# Antibody Fv design against a GST N-terminal domain-containing protein

This site on a GST N-terminal domain-containing protein posed a mixed chemical problem. A run of aspartates, exposed aromatic rings, arginines and polar loops all had to be met by one antibody surface.

Target sequence: MGRSTEMVLYQAEWCSYCARVRKKMTDLLLDYKTVNVPYSHAERHEVKAASGQTSIPVLVDGDVVLDDDDDIIPYLERKYGAGAQAAS

Starting design: VH: EVQLVESGGGLVQPGRSLRLSCTASGFFLSYAQMSWVRQAPGKGLEWVAEIRSKVYNYHTEYAESVKGRFTISRDDSKSIVYLQMNSLRTEDTALYYCTRTSKISDPIHNIDIPYLVVWGKGTTVTVSS VL: DIQMTQSPSSVSASVGDRVTITCRASQSIINVLNWYQQKPGKAPKLLIYAADILRSGVPSRFSGSGSGTDFTLTISSLQPEDFASYFCQQSYSHPWTFGGGTKVEME

Co-folded model of the target and the binder:
């Protein structure tokens, strides 16, 4: 059973960088909601409202909004990785 | 905040060597793809080299004009990217920028689209007799 | 190598003008074309990637279009802060290459 959080991931299944984030979230047993985005950036109104831009992946974790998998992945490891759990 | 700060530029004679450093802060360098881009005085921009992250086995690419003379490298524990410049020529005179590369996927064309999302202020290299 | 031909090399314009800058690739680069703005004495900044996607925080007066070999950057109503040089760049294949730049200056 994954750790319960209110995280949201704006993503698409075809997006390889989104897949990297999904794998990290799986490895950390995190629960999250997905919001799937259309192919056209012009139609990505929800991710634009959340992050100010239209690229994916975008992670929302409370007040934290991150829009690059190379920033999202280390954020998840730092906050939810084994060392972080020991500190909490 | 995300910052890239270059250092190590200076005045050198042709044939000599110089090592540039780029110190990254505000993000984890170990996950990032990095490049050097240069701009000769009064000229346009020229991509010089790139280095990928550990996941990609630190793969590098070079512009033909520098291949065999320049080496890009990184020390992720120190958050520094280096450019070792050997056998310098007068045409290497430029302002050298350190940059971070980001990418998006385009599944219709089955390609990735890289772009240079963060730039440092640059460090000046002058090669003259 | 893919050559990027950018035109015009300079343009004189007034605040409020529509400015159009073009970039032509020597072979198809699909949509793998980025635009950068550089103000005097400053580093370049990313404006647009993938031909037509605005970077976060870029004003909506900037737009990009094109695919294949022909690309356009448009400033719909020039503002004082838009006087700068603009560069296109292909990242389709190595070596990545830039256009020669377009200097937008006050008339």
């Amino acid at each position: 059973m994954g750790r319960s959080t209110e995280m949201v991931l704006y993503q698409a299944e075809w997006c390889s960088y989104c897949a990297r984030v999904r794998k990290k979230m799986t490895d950390l047993l995190l629960d999250y909601k997905t919001v799937n985005v259309p192919y056209s950036h012009a139609e990505r109104h929800e991710v634009k409202a959340a992050s100010g831009q239209t690229s994916i992946p975008v992670l929302v974790d409370g007040d934290v909004v991150l829009d690059d998998d190379d920033d999202i992945i280390p954020y998840l490891e730092r906050k939810y990785g084994a060392g972080a759990q020991a500190a909490s | 905040e995300v910052q890239l700060v270059e250092s190590g530029g200076g005045l050198v004679q042709p044939g000599r060597s110089l090592r540039l450093s780029c110190t990254a802060s505000g993000f984890f360098l170990s996950y990032a793809q990095m490049s050097w881009v240069r701009q000769a005085p009064g000229k346009g921009l020229e991509w010089v080299a790139e280095i990928r992250s550990k996941v990609y086995n630190y793969h590098t690419e070079y512009a033909e004009s520098v291949k065999g003379r320049f080496t890009i490298s990184r020390d992720d524990s120190k958050s520094i990217v280096y450019l070792q410049m050997n056998s310098l020529r007068t045409e290497d005179t430029a302002l050298y920028y350190c940059t971070r590369t980001s990418k998006i996927s385009d599944p219709i064309h089955n390609i990735d689209i890289p772009y240079l999302v963060v730039w440092g202020k640059g460090t000046t290299v002058t090669v003259s007799s | 190598d893919i050559q990027m031909t950018q035109s015009p090399s300079s343009v004189s314009a007034s605040v409020g003008d529509r400015v159009t800058i073009t970039c032509r690739a020597s072979q198809s680069i699909i949509n793998v074309l980025n635009w950068y703005q550089q103000k005097p004495g400053k580093a370049p900044k990313l404006l647009i990637y993938a031909a037509d996607i605005l970077r976060s925080g870029v004003p909506s007066r900037f737009s990009g279009s094109g695919s294949g070999t022909d690309f356009t950057l448009t400033i719909s109503s020039l503002q004082p802060e838009d006087f700068a040089s603009y560069f296109c760049q292909q990242s389709y294949s190595h070596p990545w290459t830039f256009g020669g730049g377009t200097k937008v200056e006050m008339e």

All structures and outcomes here were predicted computationally, and none was checked by experiment. Binder residues are marked HC (heavy chain) or LC (light chain) and numbered sequentially along each chain; unmarked residues are the target's. Each variant was made from, and compared with, the parent, the best design so far.

## 1. HC V55E

HC V55, in CDR-H2, had no lasting contact with the target. Benchmarked against the parent, the glutamate variant ranked far higher for predicted binding and became the parent. HC E55 lay against R20 and formed a salt bridge with it, a charge pairing that probably explains the gain.

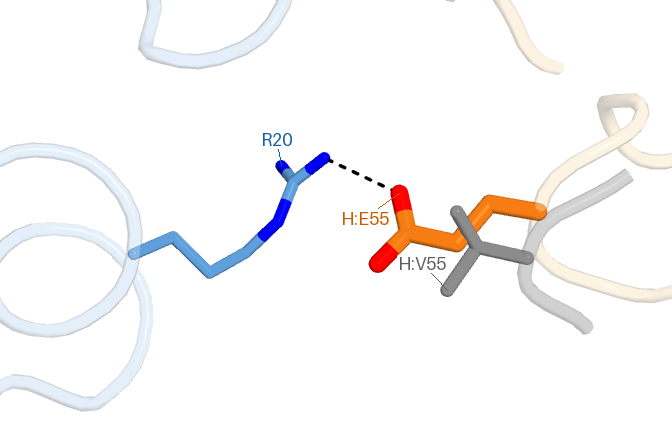
HC V55E beside R20, with the old side chain gray, the new one orange and target residues blue. Throughout, dashed lines are the polar contacts of just the one model drawn; a bond that most other predictions lack is treated as absent in the text.

## 2. HC S102M

HC S102, in CDR-H3, hydrogen-bonded to D68. The prediction for methionine: a far worse binder, which was dropped. The complex could not be modelled with confidence. A long nonpolar chain probably fitted poorly where a small hydroxyl had met the aspartates.

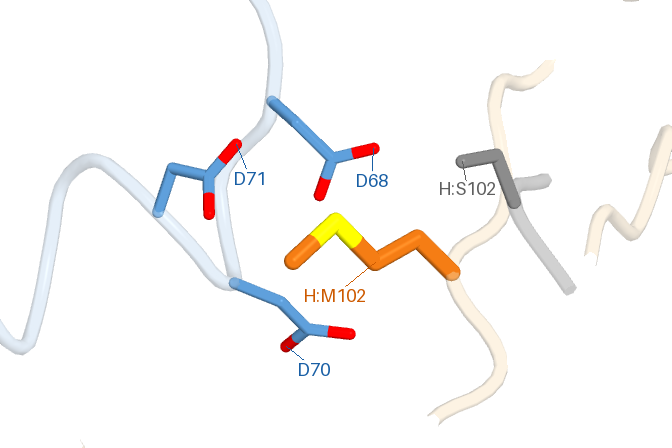
HC S102M with D68, D70 and D71.

## 3. LC I53S

LC I53, in CDR-L2, rested against H41. The swap to serine worsened predicted binding and was not kept. Serine only grazed H41, suggesting that the larger hydrocarbon had usefully covered the ring.

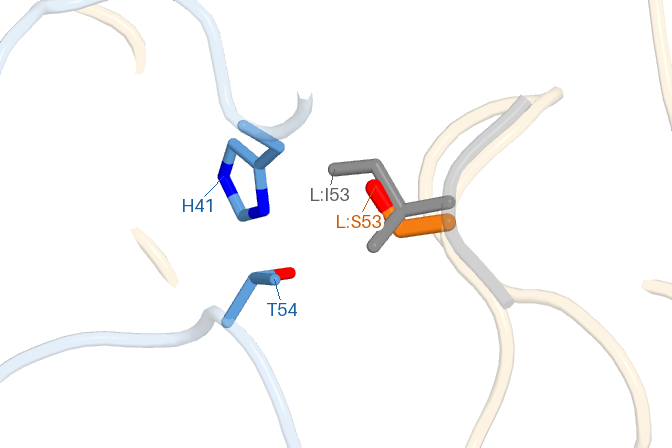
LC I53S with H41 and T54.

## 4. HC F28I and HC D106L

HC F28, in CDR-H1, lay across P74 and R78, while HC D106, in CDR-H3, leaned on Y39 and hydrogen-bonded to it. For this variant, computed affinity declined sharply, and the parent stayed. Isoleucine kept only P74, and leucine lost the hydrogen bond and scarcely reached Y39. Either loss could have been responsible.

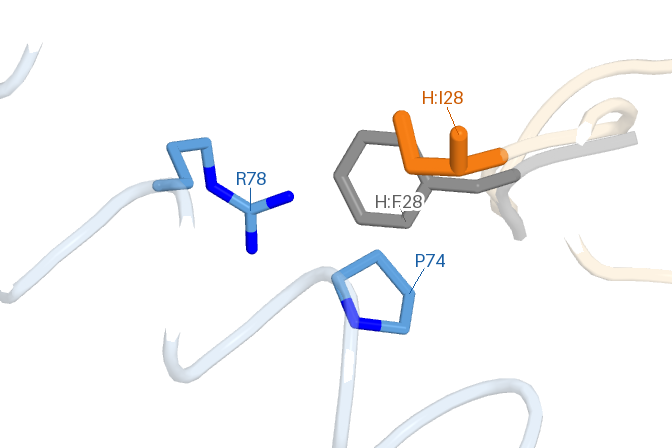
HC F28I with P74 and R78.

## 5. HC I108R

HC I108, in CDR-H3, sat against Y39. The swap to arginine was predicted to leave binding about unchanged and was not adopted. Arginine also lay against Y39, its aliphatic stem perhaps standing in for isoleucine.

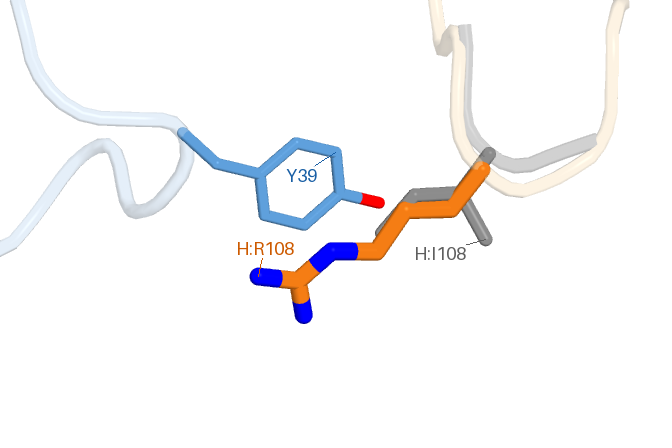
HC I108R with Y39.

## 6. HC S105Y and HC I108M

In CDR-H3, HC S105 touched C15 and Y17, and HC I108 touched Y39. Against the parent, this variant ranked higher for predicted binding, and both swaps were carried forward. Tyrosine met W14 and Y17, while methionine retained Y39. Aromatic packing was a plausible cause, though this comparison alone could not separate the swaps.

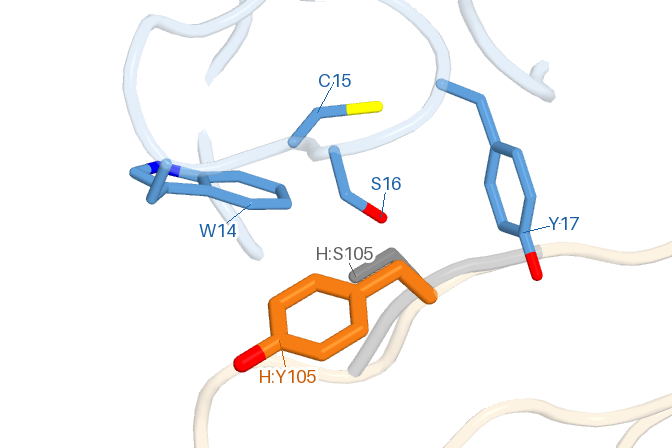
HC S105Y with W14, C15, S16 and Y17.

## 7. HC F27Y and LC S56T

HC F27, in CDR-H1, brushed D71. LC S56, in CDR-L2, touched Q53 and hydrogen-bonded to the G52 backbone. The modelled result: a far worse binder, so neither swap was kept. Tyrosine settled against R78, while threonine retained Q53 but lost the backbone bond. Its extra methyl may have misaligned the hydroxyl, but the tyrosine could also have contributed.

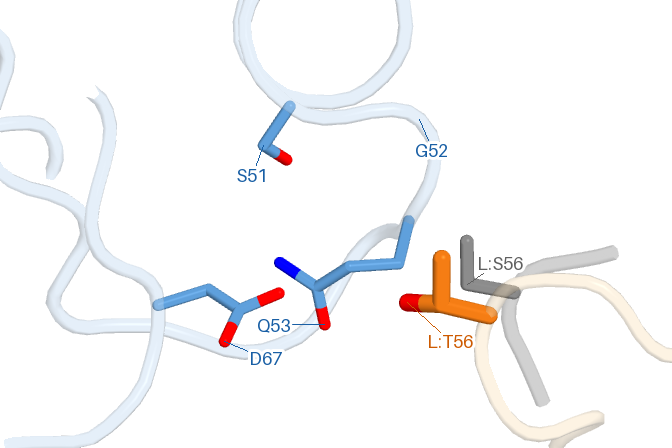
LC S56T with S51, G52, Q53 and D67.

## 8. HC Y105S

This swap restored serine where HC Y105 lay against W14 and Y17. It worsened predicted binding, so tyrosine stayed. Serine returned to C15 and Y17, and HC D106 gained packing against Y39 without making up the loss. With HC M108 unchanged, this isolated a benefit from tyrosine, probably its reach to W14.

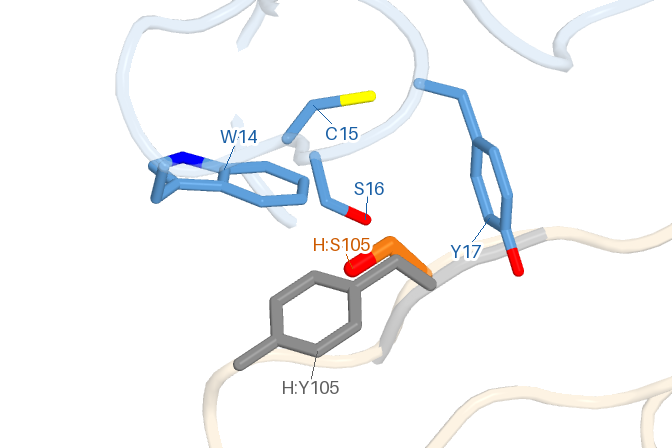
HC Y105S with W14, C15, S16 and Y17.

## 9. HC L29F and HC Y105H

HC L29, in CDR-H1, had no consistent target contact, whereas HC Y105 spanned W14 and Y17. Computed affinity fell steeply for this variant, which was discarded. Histidine kept only Y17, HC F29 still had no regular partner, and HC F28 picked up Y75. Losing W14 echoed the serine result, although the bulkier HC F29 may also have disturbed its loop.

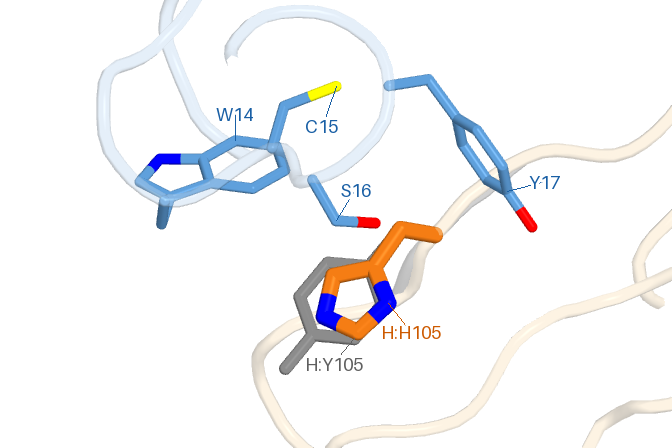
HC Y105H with W14, C15, S16 and Y17.

## 10. HC D106F

HC D106 hydrogen-bonded to Y39. Phenylalanine was predicted to weaken binding and was not kept. The ring merely skimmed H41, and HC M108 lost its contact with Y39. The aspartate's hydrogen bond probably helped hold this stretch of CDR-H3 against Y39.

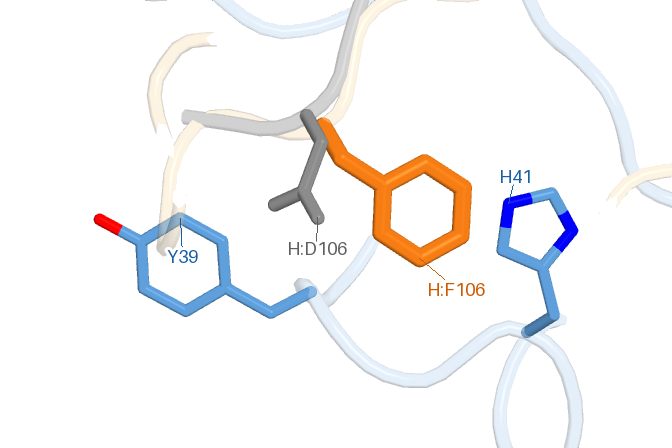
HC D106F with Y39 and H41.

## 11. HC E55L and HC P107L

HC E55 formed the salt bridge to R20, and HC P107, in CDR-H3, nestled against W14 and Y39. The double leucine variant ranked far below the parent for predicted binding and was dropped. No reliable binding arrangement emerged. Losing the charge pair probably hurt, given variant 1, but the proline's share could not be separated.

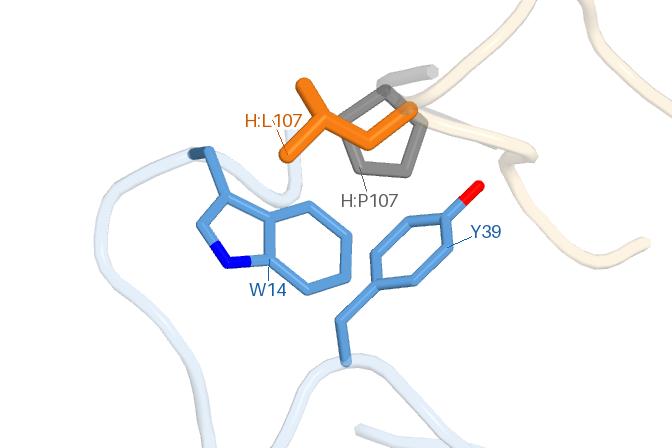
HC P107L with W14 and Y39.

## 12. HC D112F

HC D112, in CDR-H3, lay against Y17 and hydrogen-bonded to it. The prediction for phenylalanine: a much poorer binder, leaving the parent in place. Its position on the target was too uncertain to assign contacts. The ring could not replace the carboxylate's hydrogen bond and may have crowded Y17.

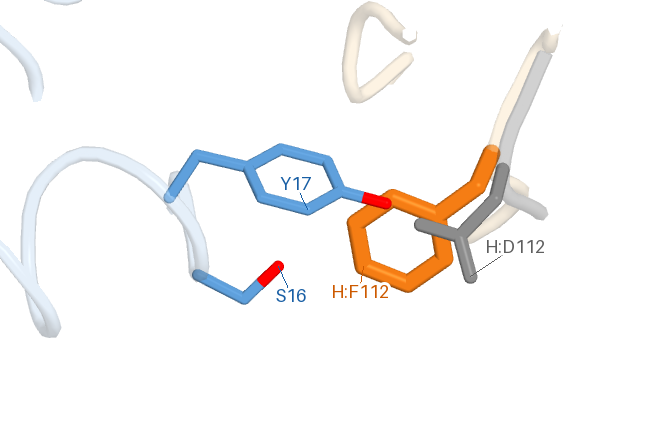
HC D112F, laid onto the parent's pose, with S16 and Y17.

## 13. HC Y56W

HC Y56, in CDR-H2, made glancing contact with R20. Tryptophan left predicted binding about the same and was not adopted. It found no stable target contact, suggesting that the brush with R20 mattered little.

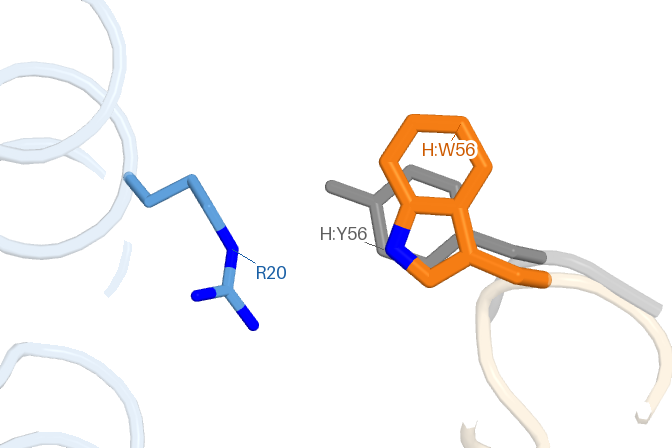
HC Y56W with R20.

## 14. HC Y31K

HC Y31, in CDR-H1, covered D70, I73 and P74 on a target helix. For the lysine variant, computed affinity dropped sharply, and the parent stood. The binder could not be placed reliably. Despite the nearby acids, this patch appeared to suit a broad ring better than a flexible cation.

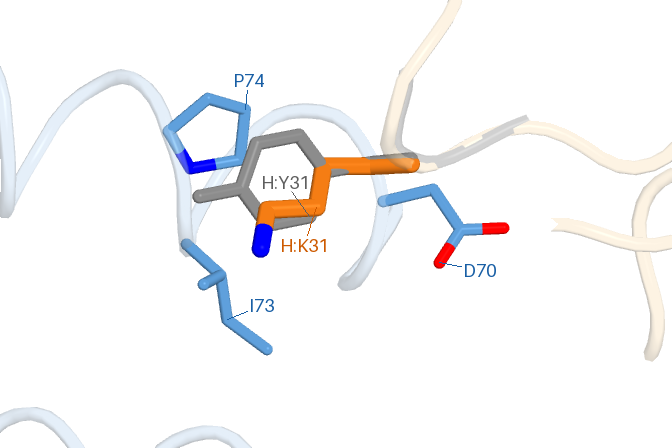
HC Y31K, laid onto the parent's pose, with D70, I73 and P74.

## 15. LC Y49R

LC Y49, a framework residue, hydrogen-bonded to S55. Arginine was predicted to weaken binding greatly and was rejected. It bonded to both Q53 and S55, but HC D106 lost its hydrogen bond to Y39. The added local bond may have come at the cost of the fit elsewhere.

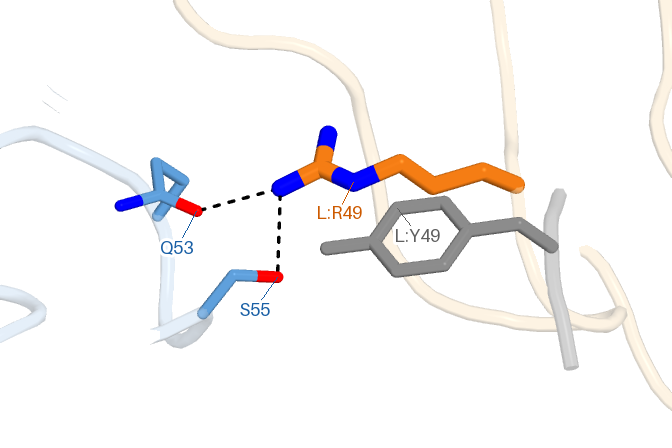
LC Y49R with Q53 and S55.

## 16. HC Y31F and HC Y56L

HC Y31 rested on D70, I73 and P74, and HC Y56 just reached R20. Benchmarked against the parent, this variant ranked lower for predicted binding and was set aside. Phenylalanine kept the same partners, leucine had no persistent contact, and HC F28 lost R78. A shift in CDR-H1 was possible, but neither swap could be singled out.

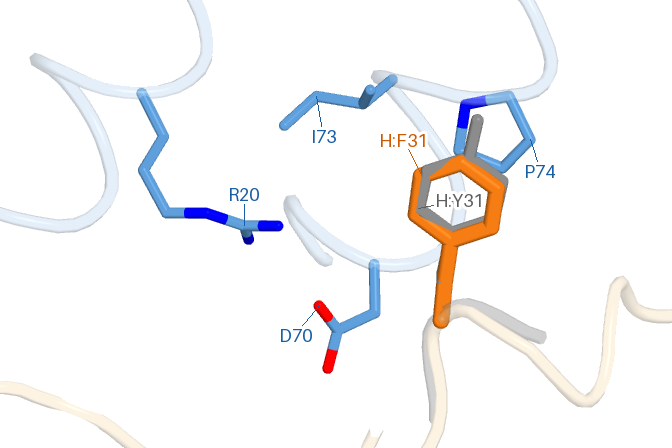
HC Y31F with R20, D70, I73 and P74.

## 17. HC P114F

HC P114, in CDR-H3, had no sustained target contact. The modelled result for phenylalanine: a better binder, which became the parent. The ring did not engage the target either, but HC K103 gained salt bridges to D68 and D69 while approaching the like-charged R20. Replacing proline may have reshaped the loop, letting that attraction outweigh the repulsion.

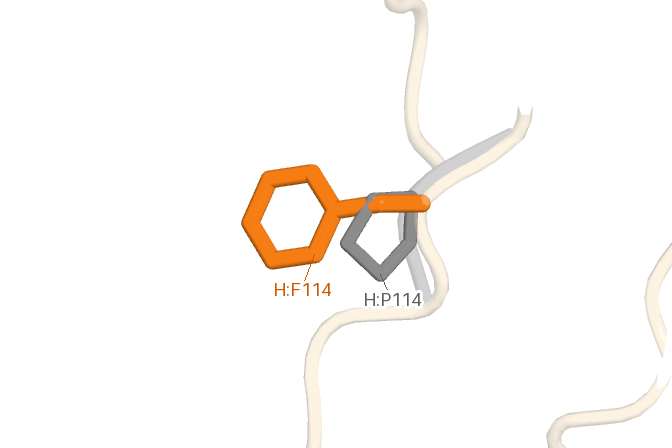
HC P114F, with no target residue close enough to be drawn.

## 18. HC F27Y and HC P107L

HC F27 grazed D71, and HC P107 sat against W14 and Y39. Predicted binding worsened with this pair, and neither swap was kept. Both new residues retained their predecessors' contacts, so the contacts did not explain the decline. Losing proline's backbone constraint was one possible cause.

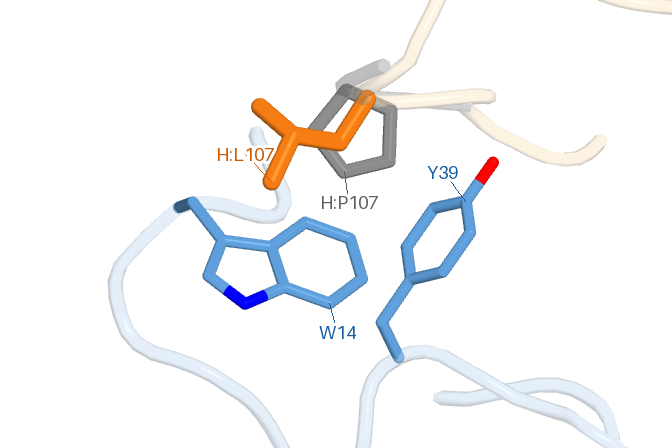
HC P107L with W14 and Y39.

## The final design and what the predictions favor

Variant 17 was the best overall. It carried HC V55E, HC S105Y, HC I108M and HC P114F, and ranked far above the start for predicted binding.

Final design: VH: EVQLVESGGGLVQPGRSLRLSCTASGFFLSYAQMSWVRQAPGKGLEWVAEIRSKEYNYHTEYAESVKGRFTISRDDSKSIVYLQMNSLRTEDTALYYCTRTSKIYDPMHNIDIFYLVVWGKGTTVTVSS VL: DIQMTQSPSSVSASVGDRVTITCRASQSIINVLNWYQQKPGKAPKLLIYAADILRSGVPSRFSGSGSGTDFTLTISSLQPEDFASYFCQQSYSHPWTFGGGTKVEME

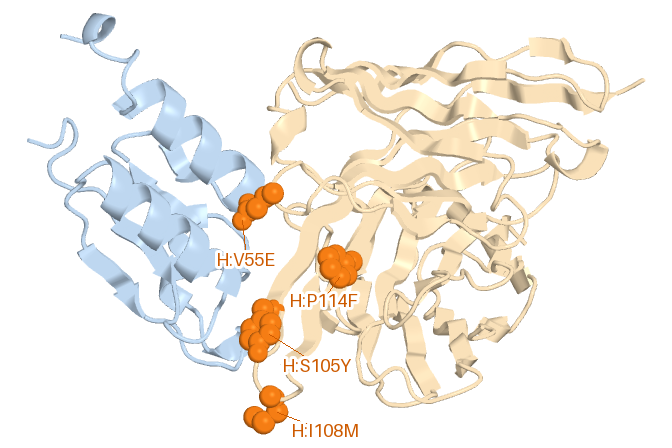
The whole final complex, with the target pale blue, the binder pale orange and side chains that differ from the start as orange spheres.

The predictions favor matching the target's charges locally: glutamate at HC 55 for R20, and HC R100 and HC K103 for the acidic run from D68 to D71, with a small hydroxyl at HC 102. Phenylalanine at HC 114 appeared to support this arrangement indirectly.

For packing, they favor aromatic rings at HC 28 and HC 31 over the helix around P74, tyrosine at HC 105 across W14 and Y17, and isoleucine at LC 53 against H41. Proline at HC 107 and serine at LC 56 look worth keeping, although, like HC F28, they were changed only in paired swaps. HC 108 tolerated different side chains that reached Y39, and HC 56 accepted another aromatic.

The predictions also favor preserving the hydrogen bonds from HC D106 to Y39, HC D112 to Y17 and LC Y49 to S55. They argue against bulky nonpolar residues at HC 102, HC 106 or HC 112, and against trading the tyrosines at HC 31 or LC 49 for a positive charge.